# A nanobody against a sigma-70 region 4 domain protein

Our target was an RNA polymerase sigma-70 region 4 domain-containing protein from sordariomyceta, possibly just one domain of it.

Target sequence: MAPNTDIATRALVVALKAPCSGKTSPEVAEISGLSIRQVDRIYARAIENGFDPNARPLILKDEHLRDRPRSGRPAKATE

Starting nanobody sequence: QLQLVESGGGLVQAGGSLRLSCTASGFSSTMGWFRQGPGKEREFVASIGWGGIFTYYADSVKGRFTISRDNAKNTLYLQMNSLKSEDTAVYYCATSKDFIVGPTPESLFDYWGKGTRVTVSS

Modelled complex:
């Protein structure tokens, strides 16, 4: 059960784990301050949510980084 | 709409330094600088992600320019040192809603400023 982690930290983990960075899970854990298990789960979730680790440049969308809820955008904008 | 306002351009002697600023009217994930010299196409200069950690520079400016951002002020900076006449250009601030890692083509940026002119005299 992964603890909640802010989006910026998740973006860091995903970007560092991607093949272009070449970092191992222990290295990413050290840099991010997260456990190895958290690092692995964040990265796996990103892949599951559609992140393409081989894209150049890498494009990390908010949906790649969210932990779980499928809802999440406030409806409403008066334009 | 998101608005971007650049400042800090001007005339400077070769070898000198200049700092550009760009203030965004709202949230921006990836921010970057582009420039267009006389008679040239607009080219990538530098980009920086939300957390300030992933930075990228065109080869022509590596070691001389430093990109940074202050998220509390929604402000992007470009510190330009050891300026050369080849750096003469209109410098544009740009933002994307996505977190982008790597030198970034123009097509991935959603919003653009009007530019600030930098002239480096020899």
């Amino acid at each position: 059960m992964a603890p909640n982690t802010d989006i910026a930290t998740r973006a860091l983990v995903v970007a560092l784990k991607a093949p272009c960075s070449g970092k191992t899970s222990p290295e990413v854990a050290e840099i991010s301050g997260l456990s190895i298990r958290q690092v692995d789960r964040i990265y796996a979730r990103a892949i599951e949510n559609g992140f393409d680790p081989n894209a150049r440049p890498l494009i990390l969308k908010d949906e790649h980084l969210r932990d779980r809820p499928r809802s999440g955008r406030p409806a409403k904008a008066t334009e | 709409q998101l608005q971007l306002v650049e400042s800090g351009g001007g005339l400077v002697q070769a070898g000198g330094s200049l700092r550009l600023s760009c203030t965004a009217s709202g949230f921006s994930s990836t921010m970057g600088w582009f420039r267009q010299g006389p008679g040239k196409e607009r080219e990538f200069v530098a980009s920086i992600g939300w957390g300030g950690i992933f930075t990228y520079y065109a080869d022509s400016v590596k070691g001389r320019f430093t990109i940074s951002r202050d998220n509390a002020k929604n402000t992007l900076y470009l510190q330009m040192n050891s300026l050369k006449s080849e750096d003469t250009a209109v410098y544009y601030c740009a933002t994307s809603k996505d977190f982008i890692v790597g030198p970034t083509p123009e097509s991935l940026f959603d919003y653009w400023g009007k530019g600030t002119r930098v002239t480096v005299s020899s």

The site combined a helical surface, including target Ala8, Ala11, Leu12, Ala15 and Leu16, with a short strand, Leu58 to Leu60, flanked by Pro57, Lys61 and Asp62. Numbering ran sequentially along each chain, without an antibody scheme.

Every structure and change in binding here was computed, and none was measured. Each candidate carried one nanobody edit and was compared with the parent sequence, the best design up to that point.

## The contacts along the strand and helix

The first candidate had phenylalanine in place of Ile100, which rested against target Pro57. When this edit entered the parent sequence, predicted binding weakened. No reliable pose emerged, though the ring may have been too bulky beside the proline.

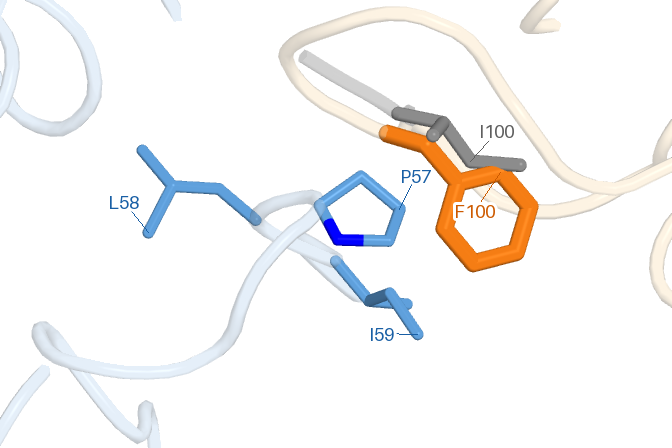
Phenylalanine (orange) in place of Ile100 (gray), overlaid on the parent's pose, with target Pro57, Leu58 and Ile59 (blue). Throughout, dashed lines are the polar contacts of just the one model drawn; the discussion ignores those that don't recur across predictions.

Next came serine in place of Trp50, whose ring lay against target Ala8. Against the target, this made for a worse predicted binder. Its placement was uncertain, but a small polar serine probably could not cover the alanine as tryptophan had.

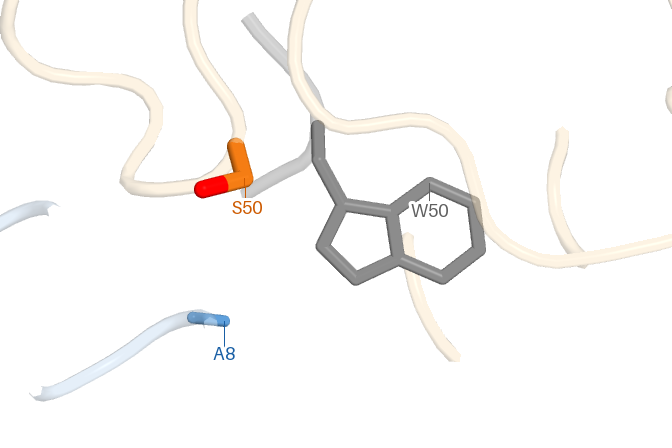
Serine in place of Trp50, with target Ala8.

Leucine in place of Val101 altered a residue that touched target Leu58 and shared a backbone hydrogen bond with it. For this variant, computed affinity declined. The complex was not confidently modelled; perhaps the longer side chain hindered backbone pairing.

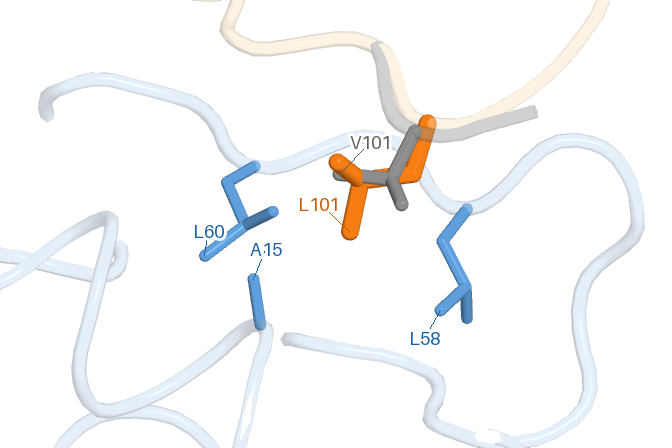
Leucine in place of Val101, with target Ala15, Leu58 and Leu60.

Valine in place of Phe54 changed the side chain covering target Ala15 and Leu16. This variant was dropped, as it was predicted to bind worse. It gave no dependable structure, but valine plausibly fell short of the helix.

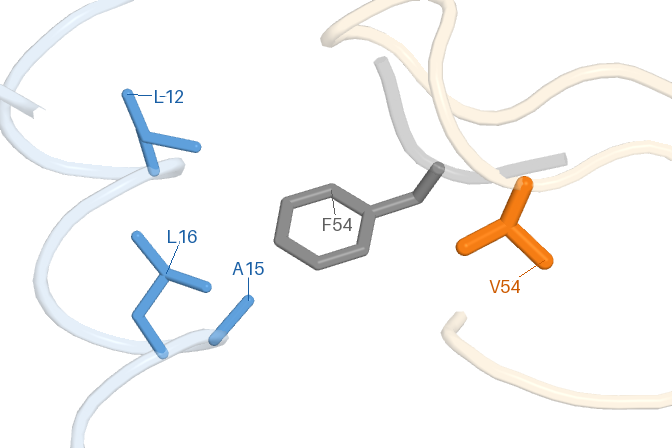
Valine in place of Phe54, with target Leu12, Ala15 and Leu16.

Then came isoleucine in place of Asp98, which touched target Ile59 and formed a salt bridge with Lys61. With this edit, modelled binding weakened. The new contacts were unclear, though isoleucine had no charge to offer the lysine.

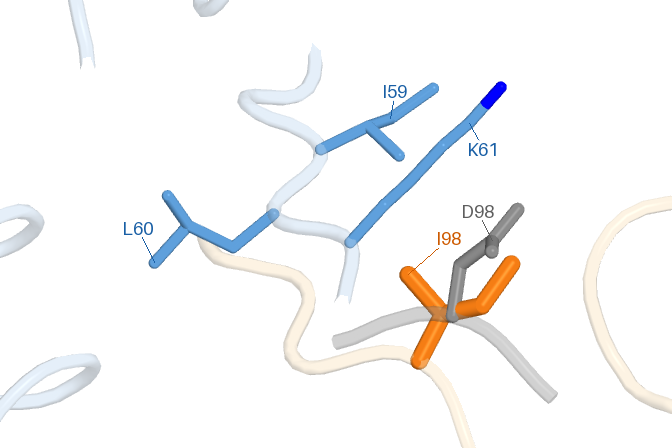
Isoleucine in place of Asp98, with target Ile59, Leu60 and Lys61.

Valine in place of Ile100 took us back to the contact with target Pro57. It made for a poorer binder in the prediction, with no settled pose. Since larger and smaller replacements both lost ground, isoleucine's particular shape seemed to matter.

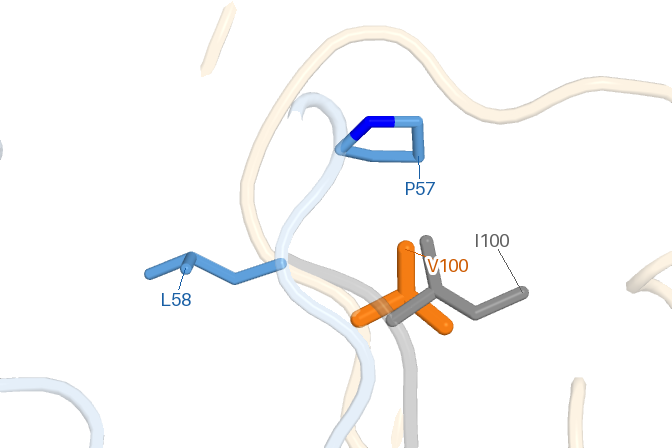
Valine in place of Ile100, with target Pro57 and Leu58.

Another candidate had threonine in place of Phe99, which contacted target Ala11 and Leu60 and paired with the latter's backbone. Predicted affinity fell. The geometry remained uncertain, but threonine was probably too small to span the gap between helix and strand.

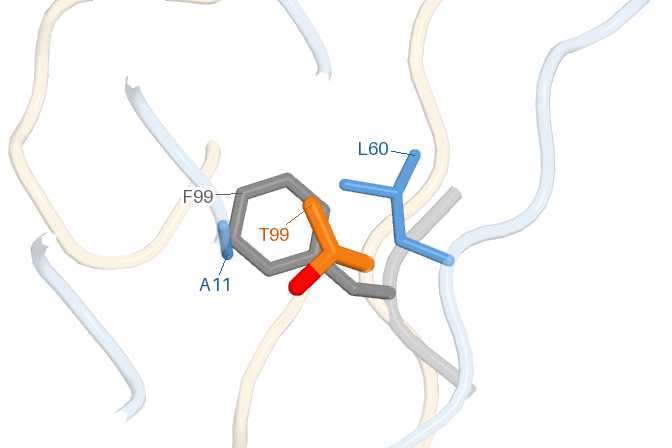
Threonine in place of Phe99, with target Ala11 and Leu60.

Glycine in place of Leu108 removed a side chain that leaned on target Ile59. This candidate was set aside, with weaker binding expected. No trustworthy pose emerged; either lost hydrophobic contact or a looser loop could have been responsible.

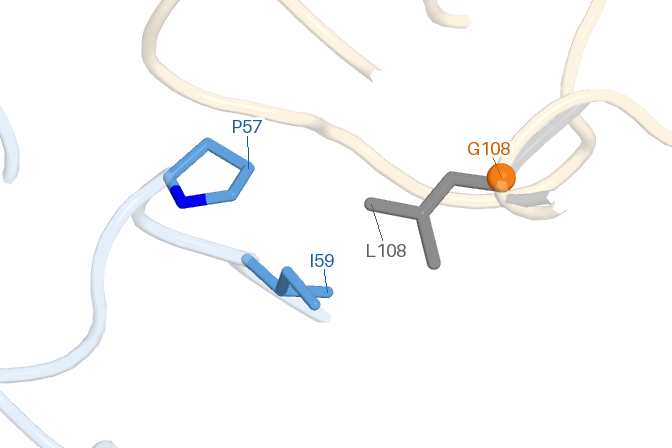
Glycine in place of Leu108, overlaid on the parent's pose, with target Pro57 and Ile59.

Glycine in place of Val101 revisited the backbone partner of target Leu58. When it was introduced, computed binding weakened, and the pose was unresolved. Neither glycine nor leucine had valine's beta branching, which may have held this segment in a strand-like shape.

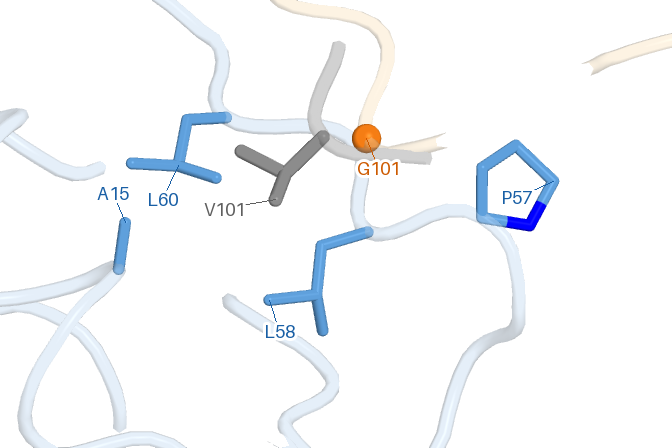
Glycine in place of Val101, overlaid on the parent's pose, with target Ala15, Pro57, Leu58 and Leu60.

Tyrosine in place of Phe54 added a hydroxyl to the ring on target Ala15 and Leu16. That made for a worse modelled binder, which could not be placed reliably. Together with the valine result, it suggested a preference for a large, wholly nonpolar side chain.

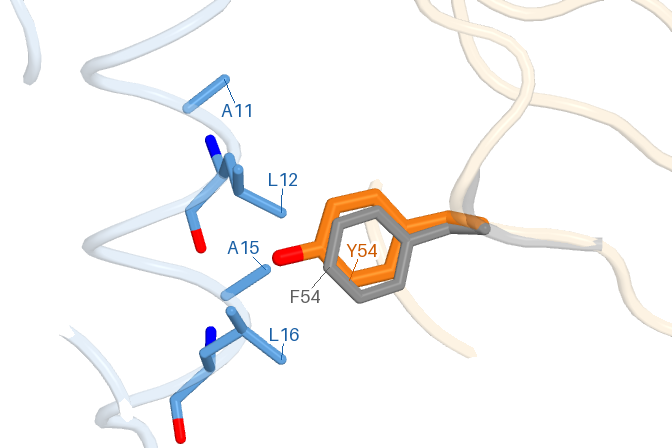
Tyrosine in place of Phe54, overlaid on the parent's pose, with target Ala11, Leu12, Ala15 and Leu16.

## The nanobody's first and third binding loops

Tyrosine in place of Ser29 changed a residue with no consistent target contact. For this variant, predicted affinity improved greatly, and it became the parent sequence. The tyrosine lay against target Ile7, Ala8, Ala11 and Asp62 and hydrogen-bonded to that aspartate, while nanobody Phe99 gained contacts with target Leu12 and Ala15. The ring probably covered nonpolar surface beyond serine's reach, with its hydroxyl anchoring it to the carboxylate.

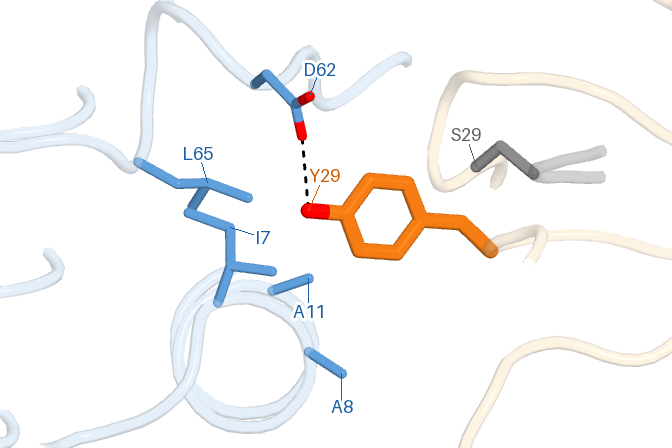
Tyrosine in place of Ser29, with target Ile7, Ala8, Ala11, Asp62 and Leu65.

On this new parent came isoleucine in place of Asp98, the partner of target Ile59 and Lys61. The variant was discarded, with far worse predicted binding. Isoleucine still touched target Ile59 but no longer engaged Lys61, and nanobody Leu108 lost its contact with target Ile59. Giving up the salt bridge with nothing in return was the likely cost.

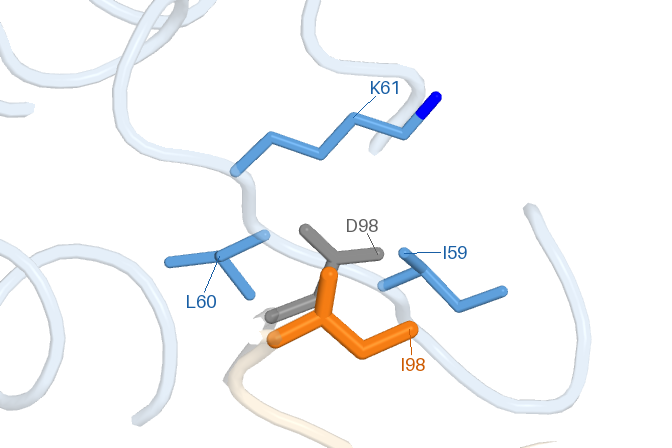
Isoleucine in place of Asp98, with target Ile59, Leu60 and Lys61.

Glutamate in place of Tyr29 exchanged the ring that met target Ile7, Ala8, Ala11 and Asp62. With this edit, modelled binding weakened sharply, leaving no convincing pose. Like serine, glutamate lacked a broad nonpolar face, and its charge may also have repelled the aspartate.

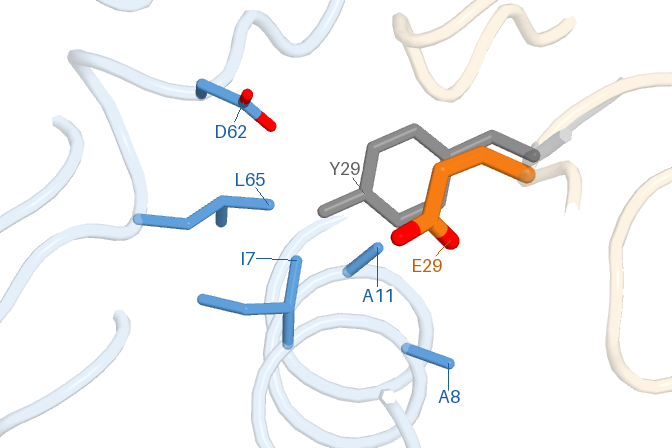
Glutamate in place of Tyr29, with target Ile7, Ala8, Ala11, Asp62 and Leu65.

Next was tyrosine in place of Phe99, which by now touched target Ala11, Leu12, Ala15 and Leu60. This made for an essentially unchanged binder in the prediction, so the parent sequence stayed. The contact with target Leu12 disappeared, but the others persisted, including the backbone hydrogen bond to Leu60. The shared aromatic ring apparently did most of the work.

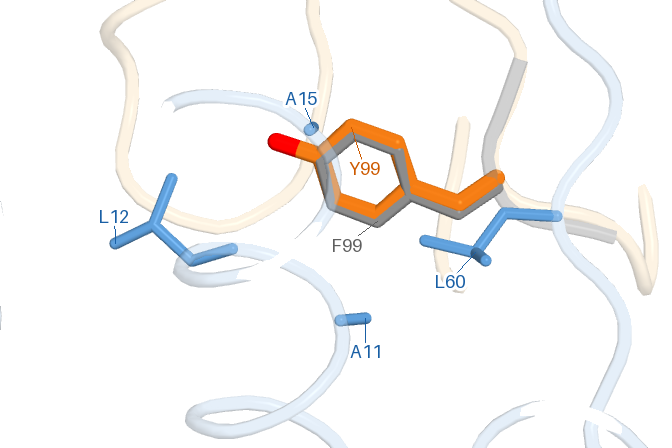
Tyrosine in place of Phe99, with target Ala11, Leu12, Ala15 and Leu60.

## Around the edges of the site

Leucine in place of Gly102 added a side chain where the nanobody only grazed target Pro57. Computed affinity dropped steeply. With no firm pose, the cause was open: leucine may have lacked room, or the loop may have needed backbone angles that favor glycine.

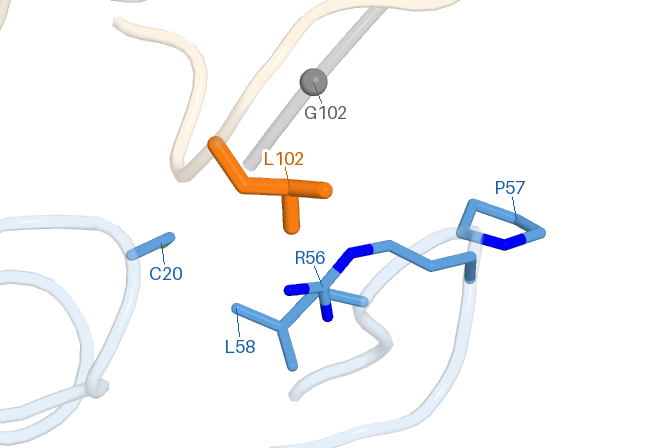
Leucine in place of Gly102, with target Cys20, Arg56, Pro57 and Leu58.

Phenylalanine in place of Gly52 changed a position with no lasting target contact. This one was dropped, being predicted to bind much worse. The new ring found no steady partner either. Nanobody Phe27 shifted from target Ala8 to Met1, Ala2 and Pro3, while nanobody Tyr29 lost target Ala11 and nanobody Phe99 lost target Leu12. The harm therefore looked indirect, perhaps through displacement of neighboring loops.

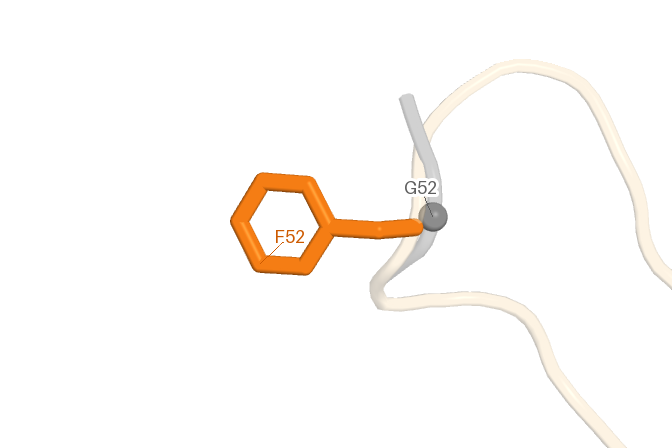
Phenylalanine in place of Gly52, with no target residue near enough to draw.

Tyrosine in place of Asp98 returned us to the residue that touched target Ile59 and paired its charge with Lys61. When it was introduced, predicted binding improved, and the edit was kept. The salt bridge was gone, but tyrosine lay against both target residues. Aspartate and tyrosine each engaged the lysine, whereas isoleucine had not, so that contact seemed to matter more than a negative charge.

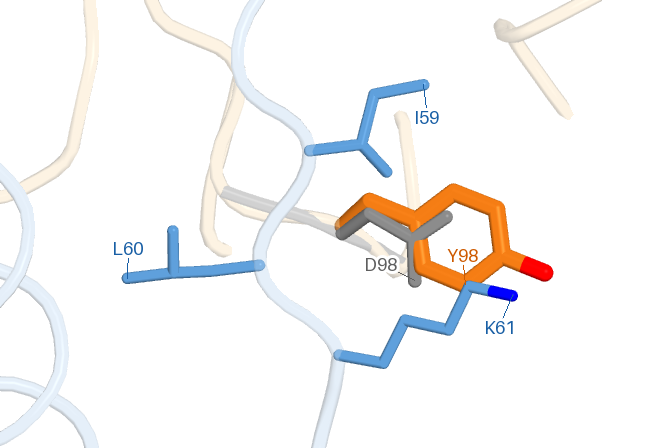
Tyrosine in place of Asp98, with target Ile59, Leu60 and Lys61.

## The interface as a whole

The best design carried tyrosine in place of Ser29 and tyrosine in place of Asp98. It was predicted to bind far better than the starting nanobody, with a confidently modelled interface.

Final sequence: QLQLVESGGGLVQAGGSLRLSCTASGFSYTMGWFRQGPGKEREFVASIGWGGIFTYYADSVKGRFTISRDNAKNTLYLQMNSLKSEDTAVYYCATSKYFIVGPTPESLFDYWGKGTRVTVSS

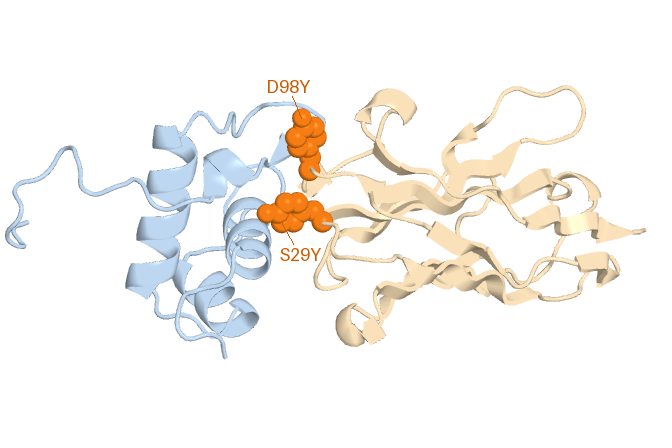
The final complex, with the target pale blue, the nanobody pale orange and the changed side chains as orange spheres.

So what did this target want? Over its helix, the predictions favored aromatic nanobody side chains: tyrosine at 29, reaching target Asp62, tryptophan at 50, phenylalanine at 54, and phenylalanine or tyrosine at 99. Nanobody Phe27 and Ile53 also touched this helix in the final model, though neither was edited.

Along the strand, they favored backbone pairing through nanobody residues 99 and 101, supported by isoleucine at 100, valine at 101 and leucine at 108. At nanobody position 98, they preferred a side chain that engaged target Lys61, with tyrosine the best of those tried.

They argued against shrinking the nanobody's aromatic contacts, resizing its aliphatic ones, adding a hydroxyl at 54 or a negative charge at 29, and putting bulky residues in place of Gly52 or Gly102.